A binder for this site on the anaerobic ribonucleoside-triphosphate reductase activating protein from Oceanospirillales faces a mixed chemical problem. Leucines, mostly in loops, lie among arginines, aspartates and small polar residues. Covering nonpolar surface is generally favorable, but taking water away from a charged group is costly unless a new partner replaces it.

Target sequence: MKTVTGKALRSEYRVNIAGITPLSTVDYPDSLSAVVFIRGCNLRCQYCHNPALMSIAPDVNDPQWEDVLVLLARRSGLLDAVVFSGGEPILQKALLPAVQTVKQQGFKVGLHTAGQSPSRLESLIPWLDWVGLDIKGLPEDYPLITGATAGDKAWRSLKILQERGVNFEVRTTVNWSLLSPERLLQLAKRLSEAGVTDFVVQRCRDQQCFNDTLAHPVLPSSVTRRLWDELSGWFPRFTVR

Starting minibinder, 67 residues: SPGLWKQLNPTERRIVIEFAALTQNPKATVEDVEDFIETYKGQVSPKLLLLMRLFYESFKEYKRKHQ

The predicted pose of the binder on its target:
Amino acid sequence: MKTVTGKALRSEYRVNIAGITPLSTVDYPDSLSAVVFIRGCNLRCQYCHNPALMSIAPDVNDPQWEDVLVLLARRSGLLDAVVFSGGEPILQKALLPAVQTVKQQGFKVGLHTAGQSPSRLESLIPWLDWVGLDIKGLPEDYPLITGATAGDKAWRSLKILQERGVNFEVRTTVNWSLLSPERLLQLAKRLSEAGVTDFVVQRCRDQQCFNDTLAHPVLPSSVTRRLWDELSGWFPRFTVR
Amino acid sequence: SPGLWKQLNPTERRIVIEFAALTQNPKATVEDVEDFIETYKGQVSPKLLLLMRLFYESFKEYKRKHQ
């Protein structure tokens, strides 16, 4: 027997959680955070290291939202932030009430997103303290990198973040076979011209990923150092990690 | 009041960064995490020590469930 009040199904308003990292120093700037991994992604990025998160279907071993709330309550006053990450968290409607609940418990809230629902991102912004926005490439690069024509949504989400003034960084994962140095410079030029002030290049790890035949080219360190030196001059804040 | 990260001195920040990295190592054992905490407990504030010990409790339960 369901105990749902006011709505058709209680499960429609519960996030499907794949896991939690109870302590992170790298997922929210200058903060100790927990990271909550939300199931479901519309992208099929070749370098995705979490392909199990692409399906929204729950696994029997998944933590329940209530277990996450208990874990967070014990860390009140100790953790600074909670970050929602995973596949693409904004695809689950239940993310909004989950974010609101965590805010009401006194945590700052961060979001890692590929910006695949600009309208849902806009609805979330009043509750977000920080956003890590993944921009995979120029819009025309998205079919190669992600298997989807998803670039316009991501770039529209960038515009929304800028217009609303929420704190954010733009992150781009670099695999030289998917995004050449010349394409990275073209991407970075557009990000700079759009007014992005905090740009992060993320090195693509050569661990098992969604495309198990993906090449991981390595450029000479002198070449990449010159590239990073050039990019560091284009943005008030530039990081490679 | 400021969040915990901002209350940490540089030594404590390095310790918690190393602690987080240890706990993400798939080869890390319950004993590795316990030994880390015992090694550094005199160099961290009571709040940071509590956070590390709460993680240790969760880590033991995780390892027990997945053994």
């Amino acid at each position: 027997m369901k105990t749902v009040t006011g709505k058709a199904l209680r499960s429609e308003y519960r996030v499907n959680i794949a896991g939690i990292t109870p302590l992170s120093t790298v997922d929210y700037p200058d903060s100790l955070s927990a990271v909550v991994f939300i199931r479901g992604c519309n992208l099929r990025c070749q370098y995705c290291h979490n392909p199990a998160l692409m399906s929204i279907a729950p696994d029997v071993n998944d933590p329940q939202w209530e277990d996450v709330l208990v874990l967070l309550a014990r860390r009140s006053g100790l953790l600074d932030a909670v970050v929602f990450s995973g596949g693409e968290p904004i695809l689950q409607k239940a993310l909004l009430p989950a974010v609101q609940t965590v805010k009401q418990q006194g945590f700052k809230v961060g979001l890692h997103t590929a910006g695949q629902s600009p309208s849902r991102l806009e609805s979330l912004i009043p509750w977000l303290d920080w956003v890590g926005l993944d921009i995979k490439g120029l819009p025309e690069d998205y079919p190669l990198i992600t298997g989807a024509t998803a670039g316009d949504k991501a770039w529209r989400s960038l515009k929304i973040l800028q217009e609303r003034g929420v704190n954010f960084e733009v992150r781009t994962t670099v695999n030289w076979s998917l995004l050449s140095p010349e394409r990275l410079l073209q991407l970075a030029k557009r990000l700079s011209e759009a007014g992005v002030t905090d740009f992060v290049v993320q090195r693509c790890r050569d661990q098992q990923c969604f495309n198990d035949t993906l090449a991981h080219p390595v450029l000479p360190s002198s070449v990449t150092r010159r590239l990073w030196d050039e990019l560091s001059g284009w943005f008030p804040r530039f990081t490679v990690r | 009041s400021p969040g915990l990260w901002k209350q940490l001195n540089p030594t404590e920040r390095r310790i918690v960064i190393e602690f987080a990295a240890l706990t993400q190592n798939p080869k890390a054992t319950v004993e590795d995490v316990e030994d880390f905490i015992e090694t550094y407990k005199g160099q961290v504030s009571p709040k940071l020590l509590l956070l590390m010990r709460l993680f240790y409790e969760s880590f033991k339960e995780y390892k027990r469930k997945h053994q």

Nothing here has been tested at the bench: the structures and all changes in binding are computed predictions.

The starting binder meets the target with an N-terminal loop, helix 1 and helix 3. It serves as the first lead, and each design is made from the current lead and compared with it.

## Design 1: positions 3 and 24

Swapping Gly3→Ile and Gln24→Met together is predicted to impair binding. In the binder's loop, glycine only grazes target Asp80, whereas isoleucine rests against target Asp80 and Lys108. On helix 1, methionine loses glutamine's faint contact with target Thr21 and Leu23. A nonpolar group beside charges may be unfavorable, but either swap could be responsible.

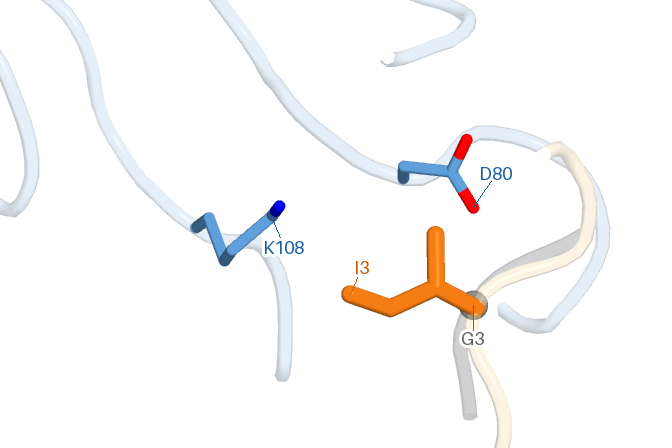
Gly3→Ile beside target Asp80 and Lys108, with the old side chain in gray, the new one in orange and target residues in blue. These views use one predicted model apiece and draw its polar contacts as dashes; the text goes by what most predictions agree on, which may be fewer bonds.

## Design 2: positions 16 and 54

Val16→Tyr with Leu54→Tyr gives a large predicted loss. In the lead, Val16 on helix 1 sits against target Thr25 and Leu32, and Leu54 on helix 3 lies along target Arg74 and Arg75. The variant cannot be placed reliably on the target, so crowding by the larger rings is only a guess.

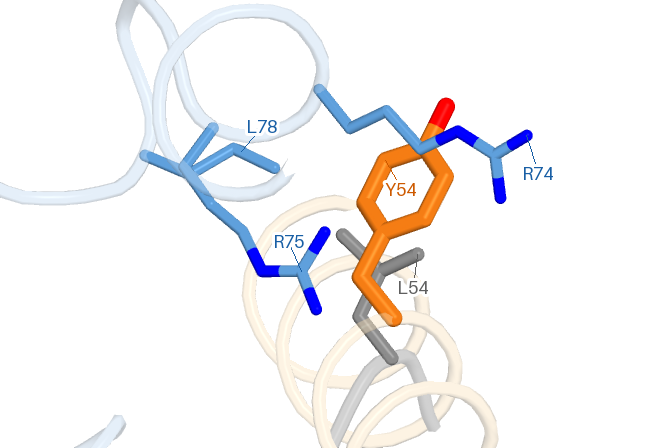
Leu54→Tyr with target Arg74, Arg75 and Leu78.

## Design 3: positions 5 and 54

With Trp5→Met and Leu54→Asp, the modelled interface deteriorates. The loop's tryptophan covers target Asp30, Ser31 and Leu32, while its backbone hydrogen-bonds to target Asp80. Methionine keeps that packing and reaches target Thr25, but its backbone bonds to that of target Asp30 instead. Aspartate forms salt bridges with target Arg74 and Arg75. This pair alone cannot show which swap carries the cost.

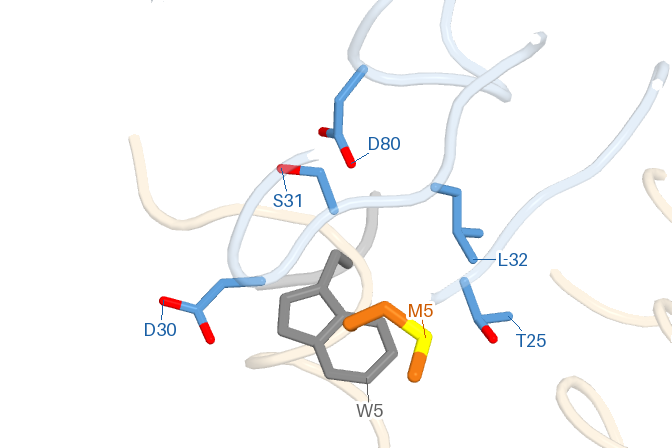
Trp5→Met among target Thr25, Asp30, Ser31, Leu32 and Asp80.

## Design 4: position 51

Leu51→Phe leaves predicted binding about the same. This helix 3 leucine nestles among target Leu23, Leu78 and Leu79. Phenylalanine keeps those partners and adds target Leu32, although binder Leu54 stops packing against target Arg75. The nonpolar cluster seems to accept a ring without rewarding it, and the swap is not kept.

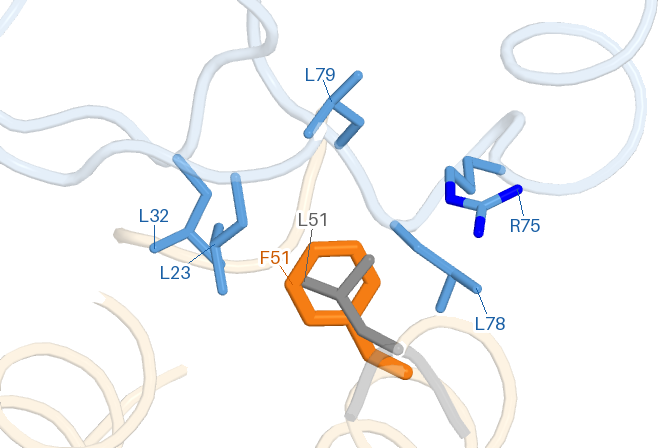
Leu51→Phe with target Leu23, Leu32, Arg75, Leu78 and Leu79.

## Design 5: position 54

For Leu54→Asp alone, the predicted effect is neutral. Leucine lies against target Arg74 and Arg75, whereas aspartate pairs with their charges. Arginine offers both a hydrocarbon stem and a charged tip, so one interaction plausibly substitutes for the other. The lead is unchanged, and the result points to Trp5→Met as the liability in design 3, at least in that combination.

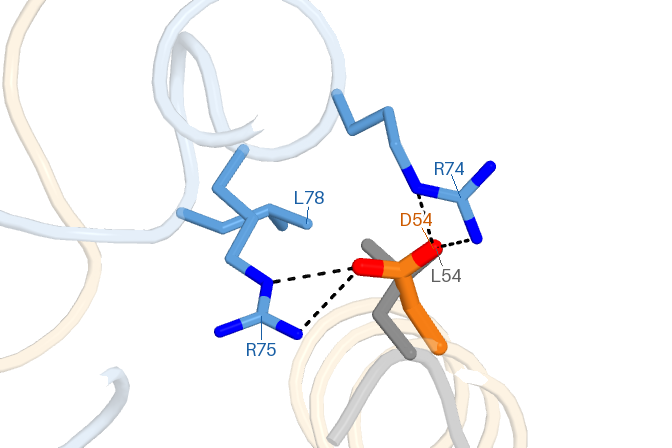
Leu54→Asp beside target Arg74, Arg75 and Leu78.

## Design 6: position 57

Glu57→Asp makes little difference to predicted binding. The helix 3 glutamate forms a salt bridge with target Arg74, while the shorter aspartate finds no lasting partner. That bridge probably contributes little, as is common when water competes for the charges.

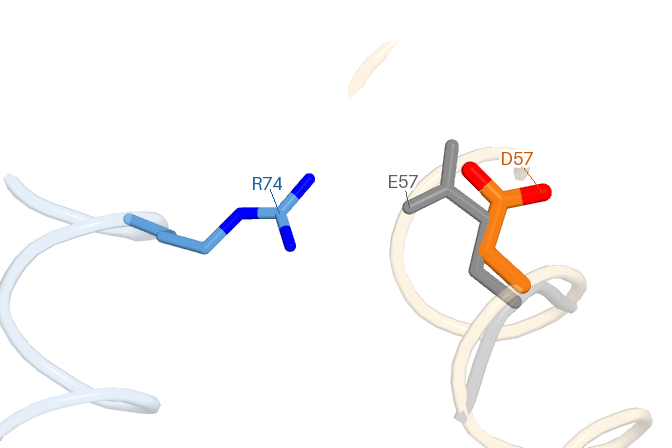
Glu57→Asp with target Arg74.

## Design 7: positions 19 and 51

Together, Phe19→Leu and Leu51→Ile are predicted to impair binding severely. Position 19 on helix 1 loses its hold on target Leu23. Isoleucine at 51 touches target Leu32 in place of target Leu23, Leu78 and Leu79. Both swaps preserve nonpolar character, which suggests that shape and reach matter here, though their separate costs are unknown.

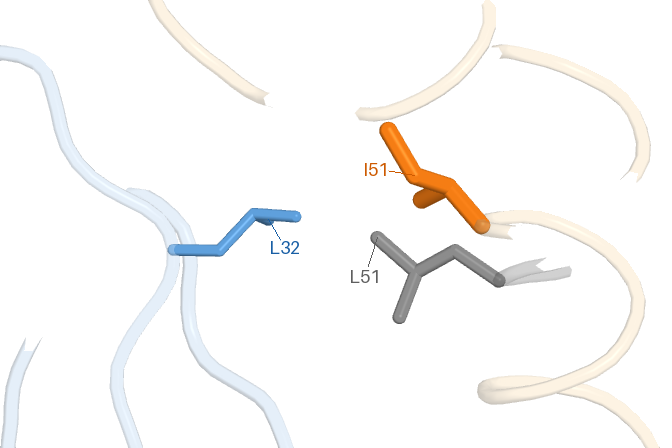
Leu51→Ile near target Leu32, with the old binder laid onto the new pose.

## Design 8: positions 5 and 47

Trp5→Phe and Lys47→Val make the modelled interface deteriorate sharply. Phenylalanine still covers target Asp30, Ser31 and Leu32, but binder positions 4 and 5 both lose their backbone hydrogen bonds to target Asp80. On helix 3, valine gives up lysine's contact with target Leu78. The binder also shifts on the target, perhaps because its loop is less well anchored, but neither swap can be singled out.

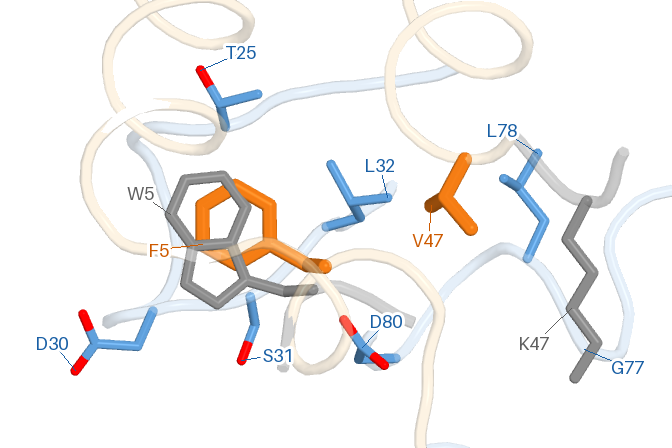
Trp5→Phe and Lys47→Val with target Thr25, Asp30, Ser31, Leu32, Gly77, Leu78 and Asp80.

## Design 9: position 3

Gly3→Lys brings neither a predicted gain nor a loss. Where glycine just brushes target Asp80, lysine leans on it and hydrogen-bonds to target Ser31. These contacts may only repay the cost of restraining a flexible side chain.

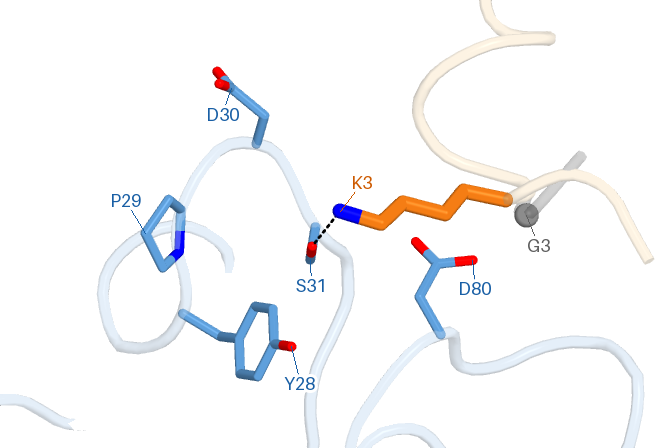
Gly3→Lys near target Tyr28, Pro29, Asp30, Ser31 and Asp80.

## Design 10: positions 6 and 56

Combining Lys6→Glu with Tyr56→Leu is predicted to improve binding. Neither position 6 in the loop nor position 56 on helix 3 touches the target consistently, before or after, so the contacts do not explain the result. An effect on the binder's own conformation or charge is possible. This design becomes the current lead, and both swaps are carried forward.

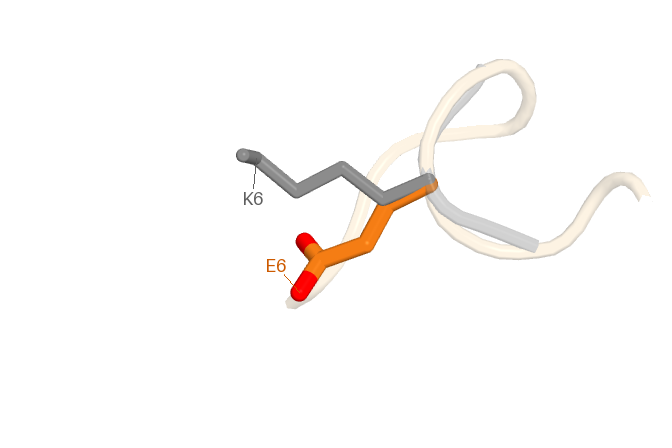
Lys6→Glu, with no target residue close enough to be drawn.

## Design 11: position 54

The predicted effect of Leu54→Gln is negative. Like leucine, glutamine lies along target Arg74 and Arg75, and it hydrogen-bonds to both. However, binder Glu57 and Ser58 lose their polar links to those arginines, and binder Val16 leaves target Thr25. Glutamine may sacrifice leucine's nonpolar character without the compensating charge that aspartate brings.

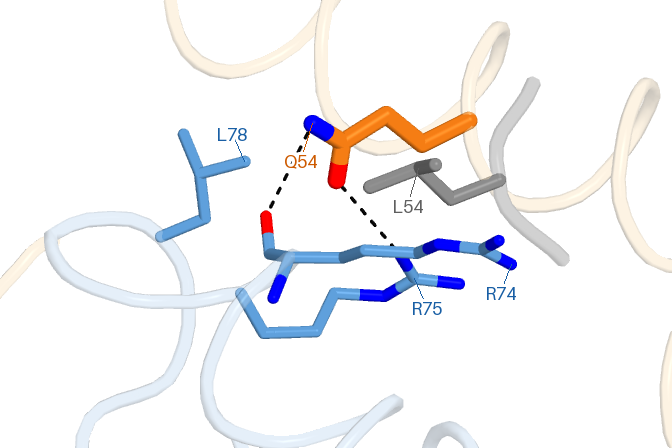
Leu54→Gln beside target Arg74, Arg75 and Leu78.

## Design 12: position 5

Trp5→Lys produces a predicted loss. Lysine contacts only target Asp30, giving up the packing against target Ser31 and Leu32 and the backbone hydrogen bond to target Asp80. That bond also disappears with methionine and phenylalanine, suggesting that the broad indole ring both covers surface and positions the loop.

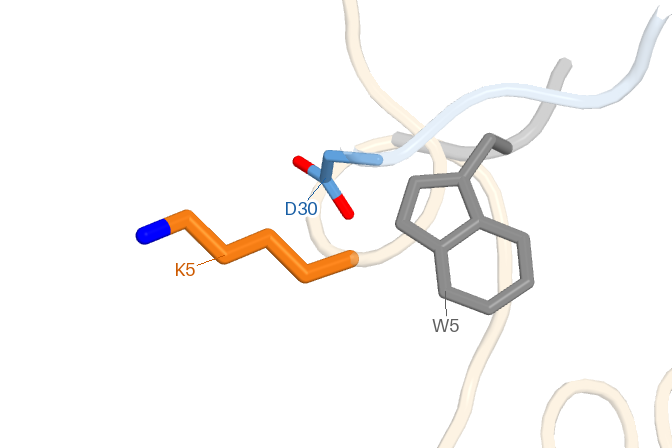
Trp5→Lys near target Asp30, with the old binder superimposed on the new pose.

## Design 13: position 3

After Gly3→Asp, predicted binding is essentially unchanged. Unlike glycine, aspartate forms a salt bridge with target Lys108, but it also presses against the like charge of target Asp80. Attraction and repulsion may roughly cancel, and the lead keeps its glycine.

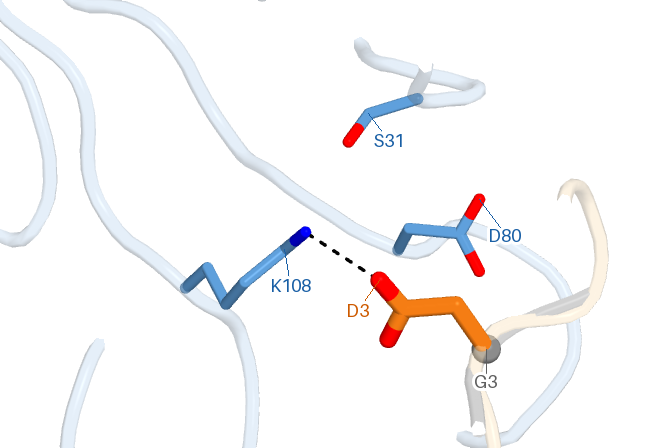
Gly3→Asp with target Ser31, Asp80 and Lys108.

## Design 14: positions 47 and 54

When Lys47→Trp accompanies Leu54→Tyr, the modelled interface deteriorates. Tryptophan retains lysine's contact with target Leu78, and tyrosine leaves target Arg74 and Arg75 for that same leucine, which binder Leu50 no longer touches. The rings may be crowding one small patch. Both designs containing Tyr54 fare poorly, although neither isolates it.

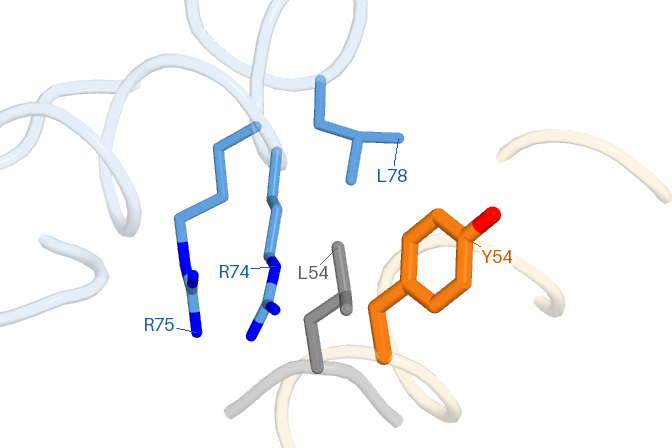
Leu54→Tyr alongside target Arg74, Arg75 and Leu78.

## Design 15: positions 47 and 50

Lys47→Gly with Leu50→Phe has no clear predicted effect. Both original helix 3 side chains rest on target Leu78. Glycine hardly reaches it, while phenylalanine maintains the contact. The lysine therefore looks dispensable, unless the larger ring is compensating for it. Neither swap is kept.

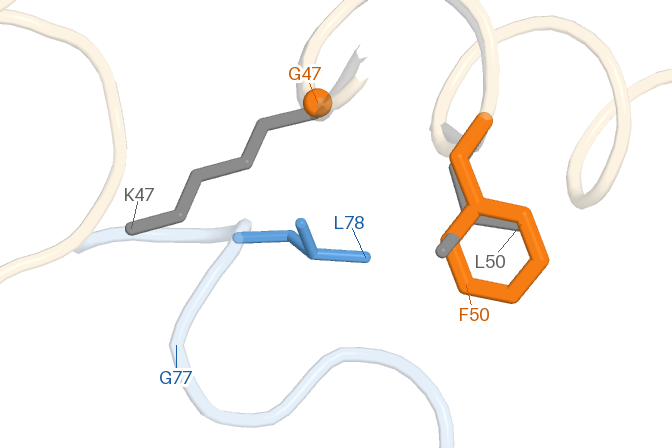
Lys47→Gly and Leu50→Phe beside target Gly77 and Leu78.

## Design 16: position 6

Glu6→Gln leaves the modelled interface about as good as before. Glutamate has no stable target partner, and glutamine merely skims target Asp30. The predicted gain in design 10 thus seems not to require a negative charge here. Glu6 stays in the lead.

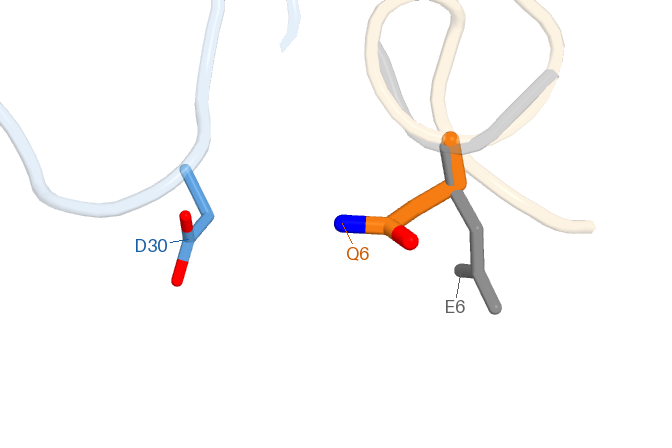
Glu6→Gln near target Asp30.

## Design 17: positions 47 and 51

For Lys47→Gln plus Leu51→Phe, the predicted effect is strongly negative. Glutamine only brushes target Gly77 and Leu78, while phenylalanine keeps leucine's partners and adds target Arg75. Elsewhere, binder Val16, Leu50 and Leu54 lose their packing against target Thr25, Leu78 and Arg74, respectively. Since Phe51 is tolerated in design 4, the cause may be the glutamine, the combination or the changed lead.

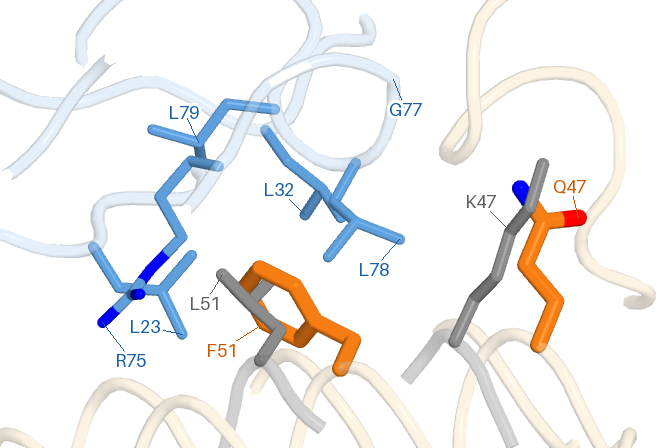
Leu51→Phe and Lys47→Gln with target Leu23, Leu32, Arg75, Gly77, Leu78 and Leu79.

## Design 18: position 55

Phe55→Thr yields a predicted gain. The helix 3 phenylalanine rests on target Pro22, whereas threonine only grazes target Leu23 and Arg75. On helix 1, Ala20 now meets target Leu23, and Gln24 lies against target Thr21 and hydrogen-bonds to the backbone of target Leu23. Removing the ring may let helix 1 settle closer. The same contacts appear in designs 11 and 17, however, so they cannot be the whole explanation. The swap is kept.

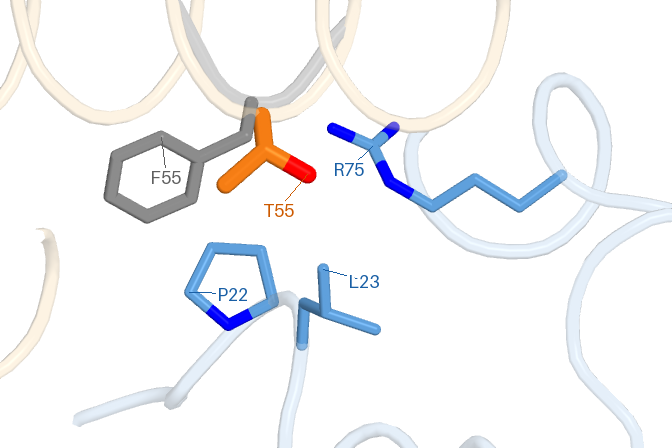
Phe55→Thr with target Pro22, Leu23 and Arg75.

## What the predictions favor

Design 18 is the best of the series, carrying Lys6→Glu, Phe55→Thr and Tyr56→Leu. Its predicted binding is far better than that of the start, and its interface is modelled with confidence.

Final sequence: SPGLWEQLNPTERRIVIEFAALTQNPKATVEDVEDFIETYKGQVSPKLLLLMRLTLESFKEYKRKHQ

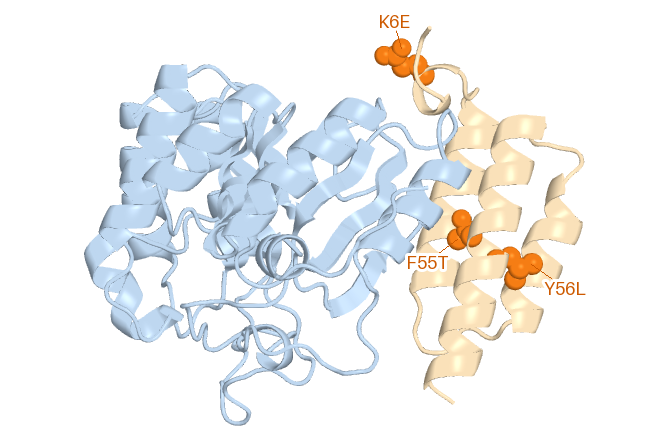
The final complex, with the target in pale blue, the binder in pale orange and the side chains that differ from the start as orange spheres.

The predictions favor a closely fitted nonpolar core over the target's leucines. Binder Leu51 meets target Leu23, Leu78 and Leu79, supported by binder Leu4, Val16, Phe19, Ala20 and Leu50. In the binder's loop, tryptophan is preferred at position 5, with the backbone of residues 4 and 5 bonded to target Asp80. Facing target Arg74 and Arg75, binder position 54 accepts either nonpolar leucine or negatively charged aspartate. At position 55, a small threonine is favored over phenylalanine, and Glu6 and Leu56 are favored as a pair despite making no steady contact.

Charged contacts at binder positions 3 and 57 appear to matter little. The predictions argue against replacing Trp5 or placing glutamine at 54. With less certainty, because the swaps come in pairs, they also disfavor tyrosine at 16 or 54, reshaping Phe19 and Leu51 together, and changing Lys47 along with Leu51.